Scientist: The target is an addiction module toxin of the RelE/StbE family: MRRLIWAKAFRRALKRIVKQRPDILPKVEKALRLLAEDPFHPELHSHKLKGQLERMWACSIDYDNRILFMFLKNPDSGADDVLLVSMGTHQEVY

The starting antibody Fv, with heavy (HC) and light (LC) chains each numbered sequentially, is: VH: QVQLVQSGAEVKKPGSSVKVSCKASGGIFSVLLISWVRQAPGQGLEWMGWIIFFDGRKNYAQKFQGRVIITADESSNTAYMELNSLKSEDTAVYYCAKLDDEDSDLNSNQSGGGFGIWGQGTMVTVSS VL: DIVLTQTPLSLPVSLGDQASISCRSSQSFRNSDGGYYVHWYLQKPGQSPKLLIYKVSNRFSGVPDRFSGSGSGTDFTLKISRVEAEDLGVYFCSQSNYGARPTFGAGTKLELK

Backbone model:
């Protein structure tokens, strides 16, 4: 399983959405578990971003919400780490 | 899969307090929502409150406002439920349970689920 | 809080019978996704509750297909098509509707005649 690293922006964004919708937490849990196991699992709908976000990827949490993430080299492992960069609605992250 | 293991049974006198622990193992600990539910002998299930681990946000049932304190220690993956000013009617098995959503569709707004993972329960007996 | 009323409170059966348990809510509710977050649990003697059905009609992992759930509005039903000995115990309905505090019905004891 890949290590998940929480950026400060991701933690802040998650806190904001959970304040309004604590019932989203099982979806966040599922998305994070899948990201650790296989970032390209079909249910995540992961896709690479373009332009200024070129090294970023996005995956789904629900219809409206996405996690932005990127891969980091891990010198102690054969698999890259996943940096959780931010989350938000489609409009907020694109 | 997440497992929940609770602290052992306790015998308490009226007017005292009890603090029950619930240690989570497995899963992505920070994003767990843990509820506390009690059951008096021969009675039904009574929801007491929940806590979210990563930010400590909580919600209490109205009946327990002012008497219950639910906390979480993210470093030890442990939630706690403290019930103060114990009375004989607080004699019950106290459970922790995790919100689970096996039917999650990561591209829909359908959310929430039942409590799919339960601790083994902690018997608290209040007697003089 | 949303009150859930279960009927019957005791349901005597013979093995192989069909069983039906009702759960009625004090008010109509839907979540923002249009669904009802009504769940069913089975508690066997000396055990923790086990989730059977979530969100009205979905069987939890490992639950046999003889269990089915249905309902909408204020009325929800759990059915067991052919009762087996392992099904005996107390059944609870519950709700976890967003914006409301979770609540449980009083329970229905499924027992042999």
């Amino acid at each position: 399983m890949r290590r998940l690293i929480w950026a400060k922006a991701f933690r802040r964004a998650l806190k904001r959405i959970v304040k309004q919708r604590p019932d989203i937490l099982p979806k966040v849990e599922k998305a994070l578990r899948l990201l650790a196991e296989d970032p390209f699992h079909p249910e995540l709908h992961s896709h690479k971003l373009k332009g200024q976000l070129e090294r970023m990827w996005a995956c789904s949490i629900d219809y409206d919400n996405r996690i932005l993430f990127m891969f980091l080299k891990n010198p102690d492992s054969g698999a890259d780490d996943v940096l959780l960069v931010s989350m938000g609605t489609h409009q907020e992250v694109y | 899969q997440v497992q929940l293991v609770q602290s052992g049974a306790e015998v308490k006198k009226p007017g005292s307090s009890v603090k029950v622990s619930c240690k989570a193992s497995g899963g992505i600990f920070s994003v767990l929502l843990i509820s506390w539910v009690r059951q008096a002998p021969g009675q039904g299930l009574e929801w007491m409150g929940w806590i979210i681990f990563f930010d400590g946000r909580k919600n209490y049932a109205q009946k327990f406002q002012g008497r219950v304190i639910i906390t979480a220690d993210e470093s030890s993956n442990t939630a706690y439920m403290e019930l103060n000013s114990l009375k004989s009617e607080d004699t019950a098995v106290y459970y922790c349970a995790k919100l689970d959503d096996e039917d999650s569709d990561l591209n829909s707004n359908q959310s929430g689920g039942g409590f799919g993972i339960w601790g083994q329960g902690t018997m608290v007996t209040v007697s003089s | 809080d949303i009150v859930l009323t279960q009927t019957p409170l005791s349901l005597p059966v013979s093995l192989g019978d069909q069983a039906s348990i009702s759960c009625r809510s004090s008010q109509s509710f839907r979540n923002s996704d249009g669904g009802y977050y009504v769940h069913w649990y089975l508690q066997k003697p000396g055990q923790s509750p086990k989730l059977l059905i979530y969100k009205v009609s979905n069987r939890f992992s490992g639950v046999p297909d003889r269990f089915s759930g249905s309902g909408s509005g204020t009325d929800f039903t759990l059915k067991i098509s052919r009762v087996e000995a392992e099904d005996l115990g107390v059944y609870f309905c519950s709700q976890s509707n967003y914006g409301a505090r979770p609540t449980f019905g009083a329970g229905t004891k499924l027992e042999l005649k």

Colleague: All structures and outcomes here come from computational predictions of the interface, not from measurement.

Scientist: Up, down or flat: how does HC S108T with LC Y98G affect predicted binding?

Colleague: Flat. In CDR-H3, threonine keeps serine's backbone hydrogen bonds with target K27 and Y63 and adds a side-chain bond to K27. In CDR-L3, glycine gives up tyrosine's packing against target D23. The starting design remains the parent.

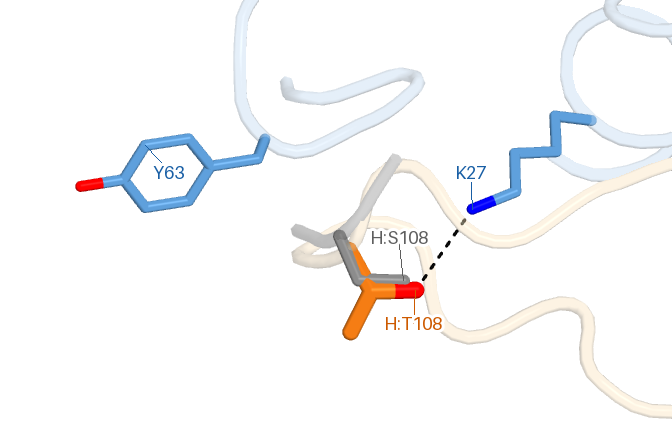
HC S108T beside target K27 and Y63, with the old side chain gray, the new one orange and target residues blue. Each close-up shows one of several predicted models, with close polar atoms joined by dashes; the discussion ignores those that don't recur across predictions.

Scientist: Can HC I28T out-bind the parent?

Colleague: No, a tie is predicted. This CDR-H1 isoleucine lies against target L32 and R33, whereas threonine finds no lasting partner. The loop's contacts shift, with HC L32 taking over target W6 and V28 from its neighbours, which may compensate.

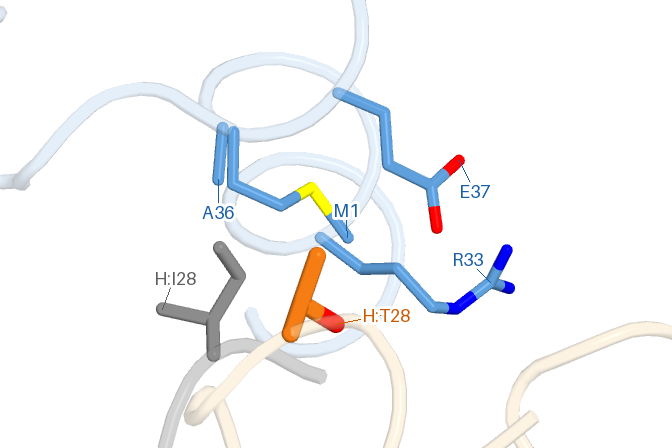
HC I28T near target R33, A36 and E37, with the old binder overlaid on the new pose.

Scientist: Is binding impaired by HC R57S?

Colleague: No, it's predicted to be preserved. The CDR-H2 arginine hydrogen-bonds to the backbone of target K15 and rests against K19. Serine does neither, so those contacts seem dispensable, perhaps because arginine is an awkward neighbour for lysines.

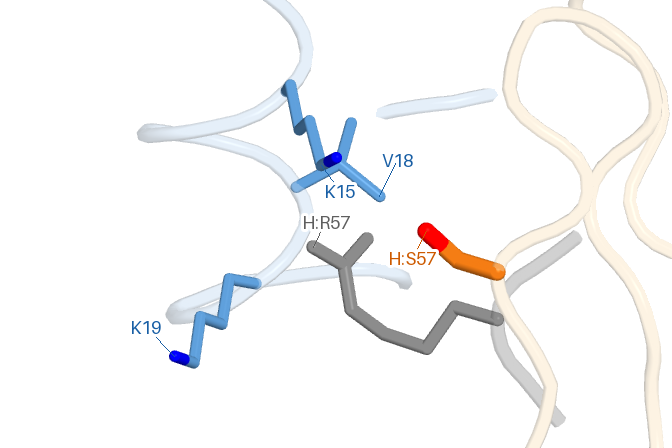
HC R57S with target K15, V18 and K19.

Scientist: What is the expected outcome of HC I52A?

Colleague: Probably much diminished binding. The CDR-H2 isoleucine sits against target L25, which alanine hardly reaches. Shortening the side chain likely leaves a gap in an important hydrophobic contact.

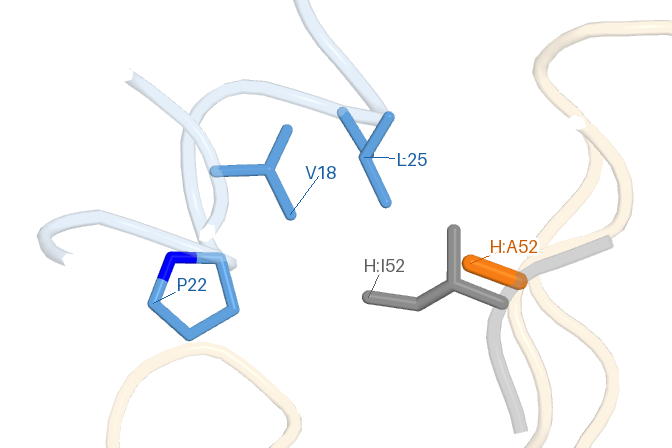
HC I52A with target V18, P22 and L25.

Scientist: Is HC S104Y with HC N109R an improvement or a regression?

Colleague: Neither; it's predicted to perform on par. Both lie in CDR-H3. Tyrosine keeps the backbone bond to target K30 and leans on K27. Arginine trades asparagine's hydrogen bonds with target Y63 and D64 for packing against Y63 and a salt bridge to D64, with no net benefit for the pair.

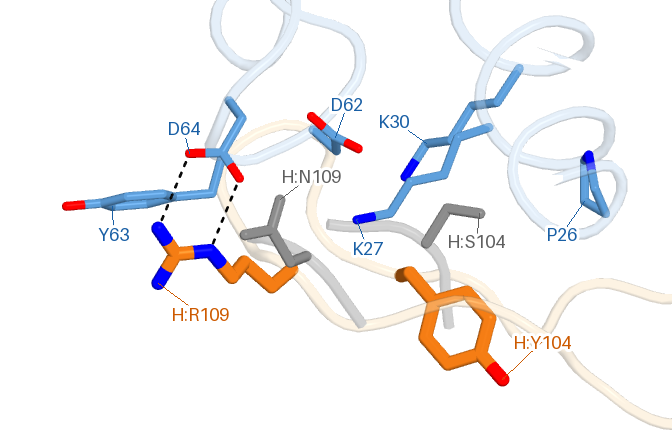
HC S104Y and N109R with target K27, K30, Y63 and D64.

Scientist: Up, down or flat for HC G112T with LC Y98A?

Colleague: Flat, as modelled. The CDR-H3 glycine's backbone bond to target D23 disappears, as does the tyrosine's contact there, while HC D101 picks up target K30. Neither lost contact appears essential.

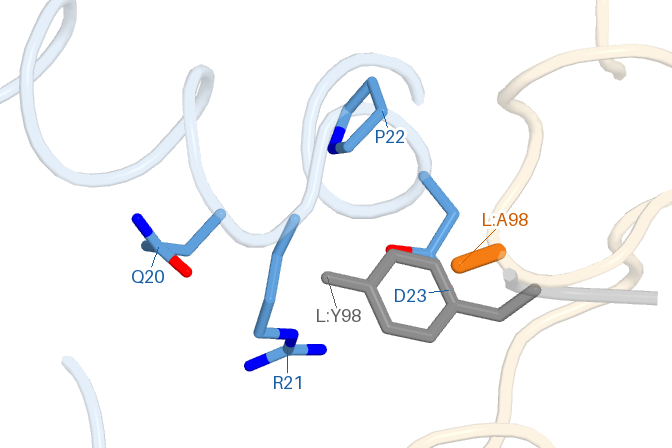
LC Y98A near target P22 and D23.

Scientist: Can HC L33T with HC D55Q out-bind the parent?

Colleague: No, it's predicted to fall far short. In CDR-H2, glutamine still touches target K15 but lacks aspartate's complementary charge. In CDR-H1, the smaller, polar threonine nearly loses leucine's hold on target L25. HC F54 also loses its backbone bond to target R11. I suspect the L25 contact, but either swap could be responsible.

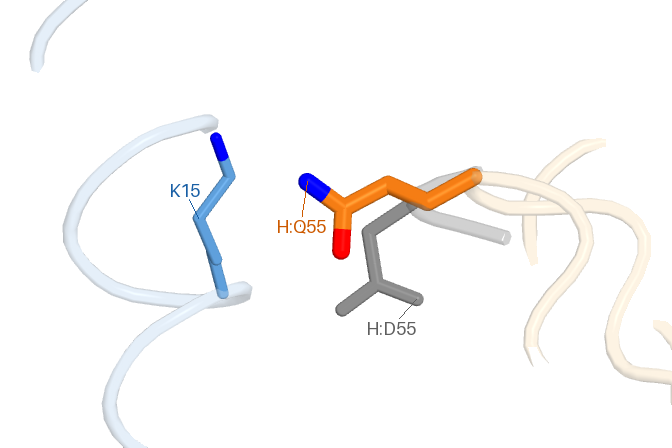
HC D55Q beside target K15.

Scientist: Is binding impaired by HC D101W with HC S111K?

Colleague: No, it's expected to hold. In CDR-H3, tryptophan extends aspartate's contact with target P26 to K27. Lysine gives up serine's hydrogen bond to target D23 and settles beside R21, a like charge. Extra packing and repulsion may offset each other.

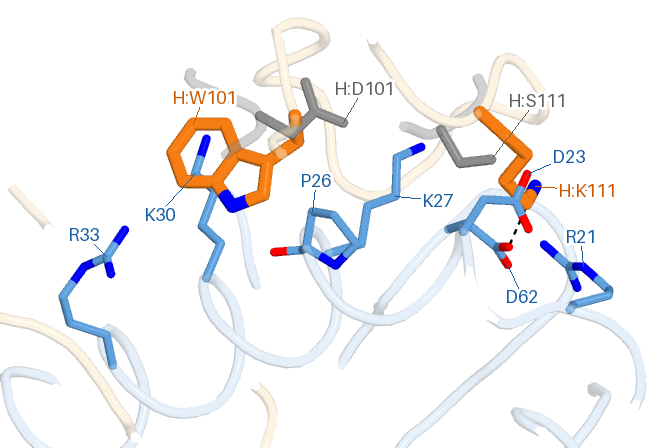
HC D101W and S111K with target R21, D23, P26 and K27.

Scientist: What should we expect from HC S104Y alone?

Colleague: Probably diminished binding. Tyrosine retains the backbone bond to target K30 and adds contact with P26 and K27, but HC D105 ends up near target E43, acid against acid. That also happens in the design with HC S104Y and N109R, which ties, so repulsion alone doesn't explain the drop.

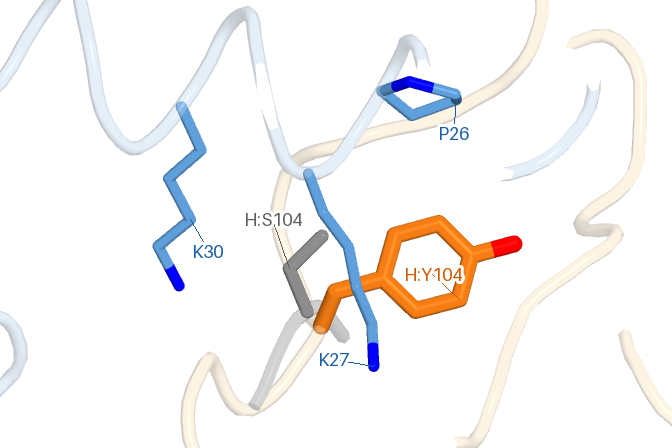
HC S104Y with target P26, K27 and K30.

Scientist: Is HC L33I an improvement or a regression?

Colleague: A large predicted regression. Isoleucine still meets target L25 and even reaches P26, but HC V31 loses target V28 and HC F54 loses its bond to target R11. Like threonine, isoleucine branches close to the backbone, and that shape may unsettle neighbouring contacts.

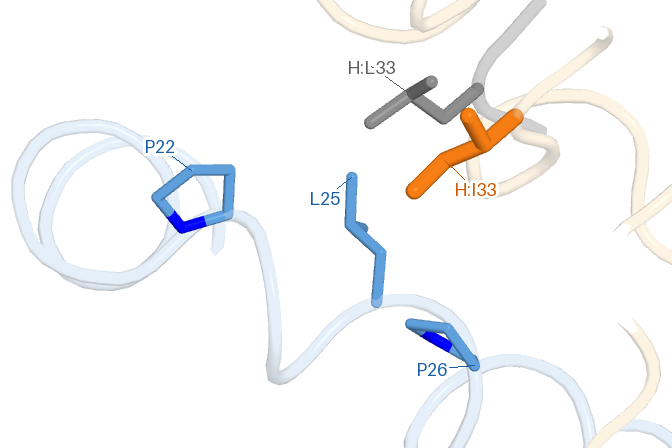
HC L33I with target P22, L25 and P26.

Scientist: Up, down or flat for LC A100M?

Colleague: Up, in the prediction. This CDR-L3 alanine has no stable target contact, while methionine reaches target P22. A long, flexible, nonpolar side chain plausibly suits the proline ring. This design becomes the parent.

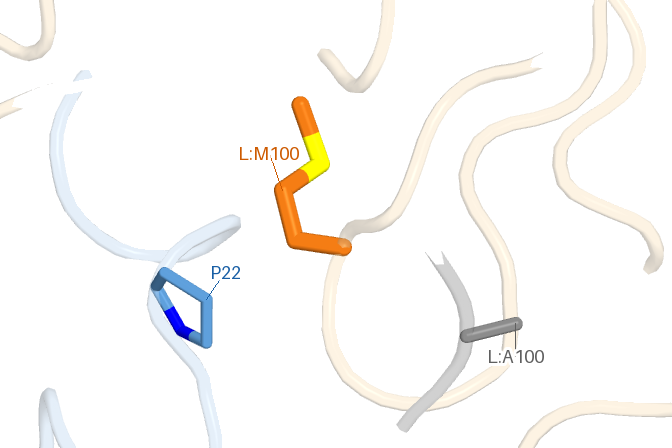
LC A100M beside target P22, with the old binder overlaid on the new pose.

Scientist: Can HC L33I with HC L99I out-bind the new parent?

Colleague: No, it falls far short in the model. HC I33 still touches target L25, but at CDR-H3 position 99 isoleucine loses leucine's contact with target P26. HC V31 also slips off target V28 and L32. Since HC L33I is already costly alone, the other swap's share is unclear.

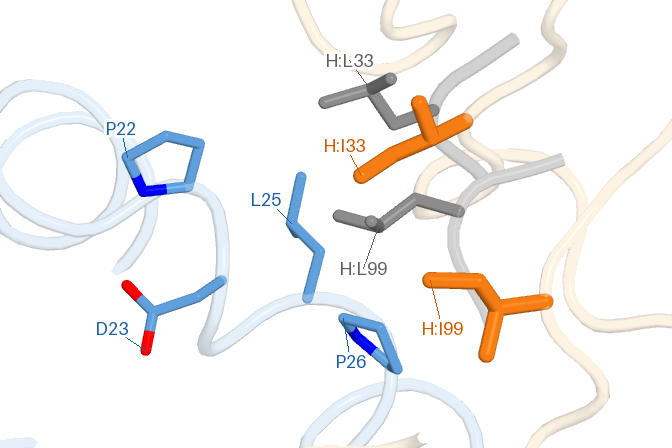
HC L33I and L99I with target L25 and P26.

Scientist: Is binding impaired by HC L32W with HC N109R?

Colleague: Not at all; it's predicted to be enhanced. The CDR-H1 leucine only grazes target E29, whereas tryptophan lies against it and donates a hydrogen bond, something leucine cannot do. Arginine exchanges asparagine's hydrogen bonds for packing against target Y63, this time without a salt bridge. HC L106 gains a backbone bond to target E43 but loses L44. The credit belongs to the pair, and both carry forward into the parent.

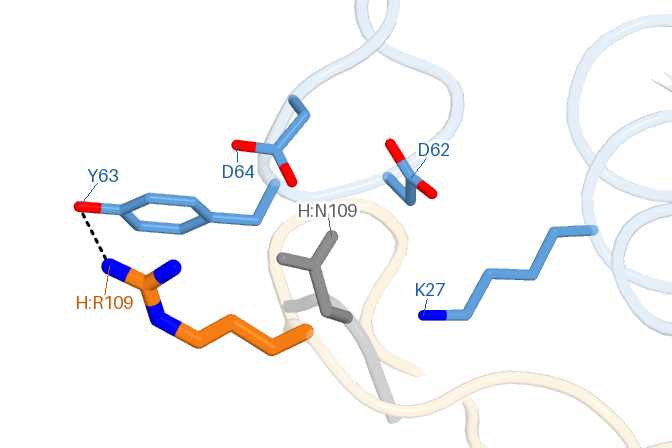
HC N109R with target D62, Y63 and D64.

Scientist: What is the expected outcome of HC I28T with HC D105K?

Colleague: Probably unchanged binding. Lysine removes the like-charge pairing of CDR-H3's aspartate with target E43, yet only brushes that residue. Threonine gives up target L32 and R33, and HC W32 loses its packing against target E29. Any electrostatic relief may be offset by those losses.

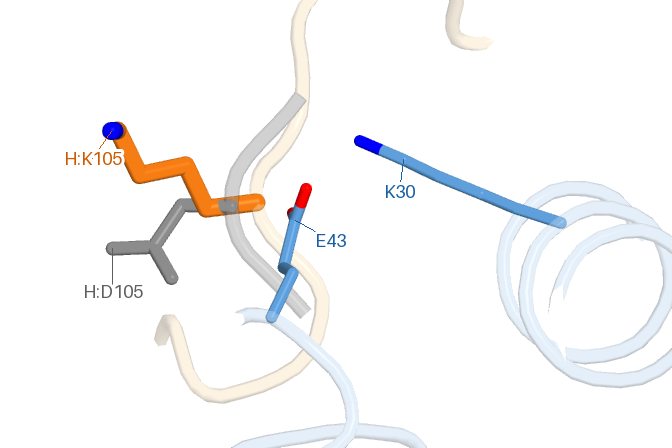
HC D105K with target K30 and E43.

Scientist: Is HC I28T with HC N107G an improvement or a regression?

Colleague: Neither; the prediction puts it level with the parent. Threonine sheds the same contacts with target L32 and R33. In CDR-H3, glycine replaces asparagine's hydrogen bonds to target H45 and S60 with a backbone bond to Y63. HC L106 gains target L44 and S60, suggesting the loop can adapt.

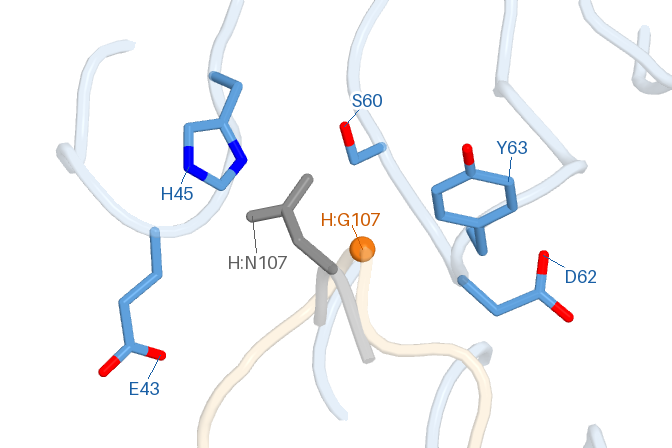
HC N107G with target H45, S60 and Y63.

Scientist: Up, down or flat for HC S104Y on the current parent?

Colleague: Predicted flat. Tyrosine keeps serine's backbone bond to target K30, and its ring finds no partner. Both designs that tolerate it carry HC R109, so its effect may depend on the surrounding loop.

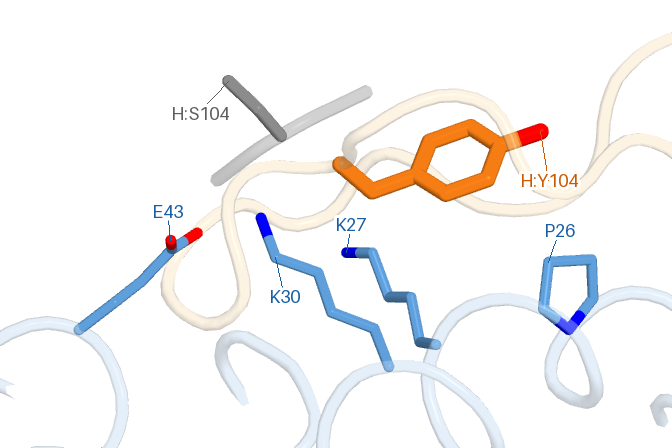
HC S104Y near target K27, K30 and E43.

Scientist: Can HC S104Y with HC R109Q out-bind the parent?

Colleague: No, it's predicted to fall far short. In the parent, serine bonds to target K30 and arginine rests against Y63, but this design has no reliable pose, so its contacts can't be read. Because the tyrosine alone ties, replacing arginine is the likely cause, at least alongside that tyrosine.

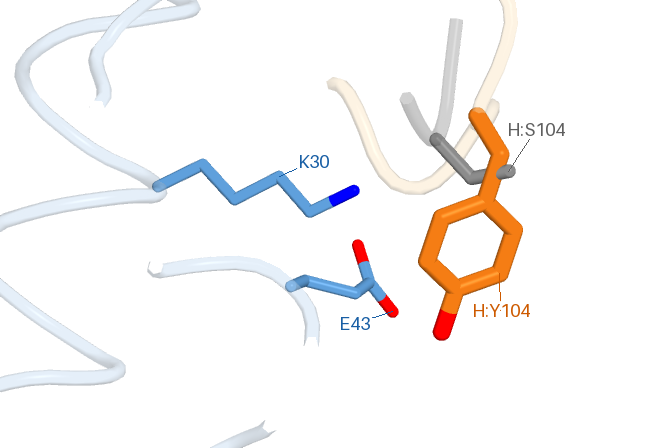
HC S104Y near target K30 and E43, in an uncertain pose.

Scientist: Which design is best overall?

Colleague: The one carrying LC A100M, HC L32W and HC N109R. It has a confidently modelled interface and far better predicted binding than the start: VH: QVQLVQSGAEVKKPGSSVKVSCKASGGIFSVWLISWVRQAPGQGLEWMGWIIFFDGRKNYAQKFQGRVIITADESSNTAYMELNSLKSEDTAVYYCAKLDDEDSDLNSRQSGGGFGIWGQGTMVTVSS VL: DIVLTQTPLSLPVSLGDQASISCRSSQSFRNSDGGYYVHWYLQKPGQSPKLLIYKVSNRFSGVPDRFSGSGSGTDFTLKISRVEAEDLGVYFCSQSNYGMRPTFGAGTKLELK

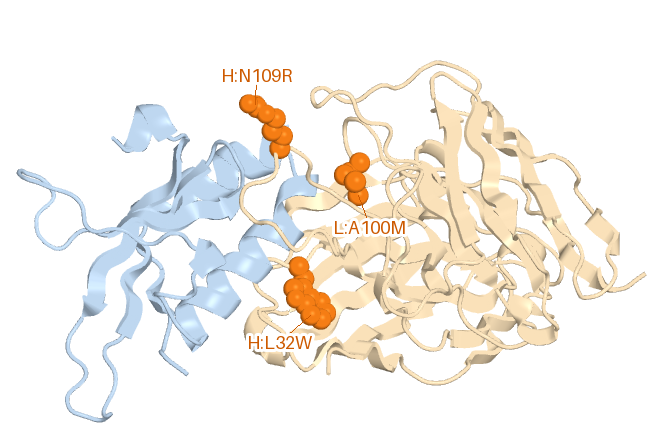
The final complex, with the target pale blue, the binder pale orange and side chains that differ from the start as orange spheres.

Scientist: So what does this target want from a binder?

Colleague: The predictions favor well-fitted hydrophobic side chains around target P22, L25 and P26: leucine at HC 33, isoleucine at HC 52 and methionine at LC 100, with HC L99 best left alone. They also favor tryptophan at HC 32, against target E29, together with arginine at HC 109, against target Y63.

The modelled interface also includes HC F54 against target W6, L14 and K15, a salt bridge from HC K98 to target E29, and HC L106 between target A31 and I61, though no swap tests these. HC 28, HC 57, LC 98 and several polar CDR-H3 positions look tolerant, and extra contacts there don't guarantee a gain.

The predictions argue against shrinking HC I52, putting isoleucine or probably threonine at HC 33, and placing tyrosine at HC 104 without arginine at HC 109.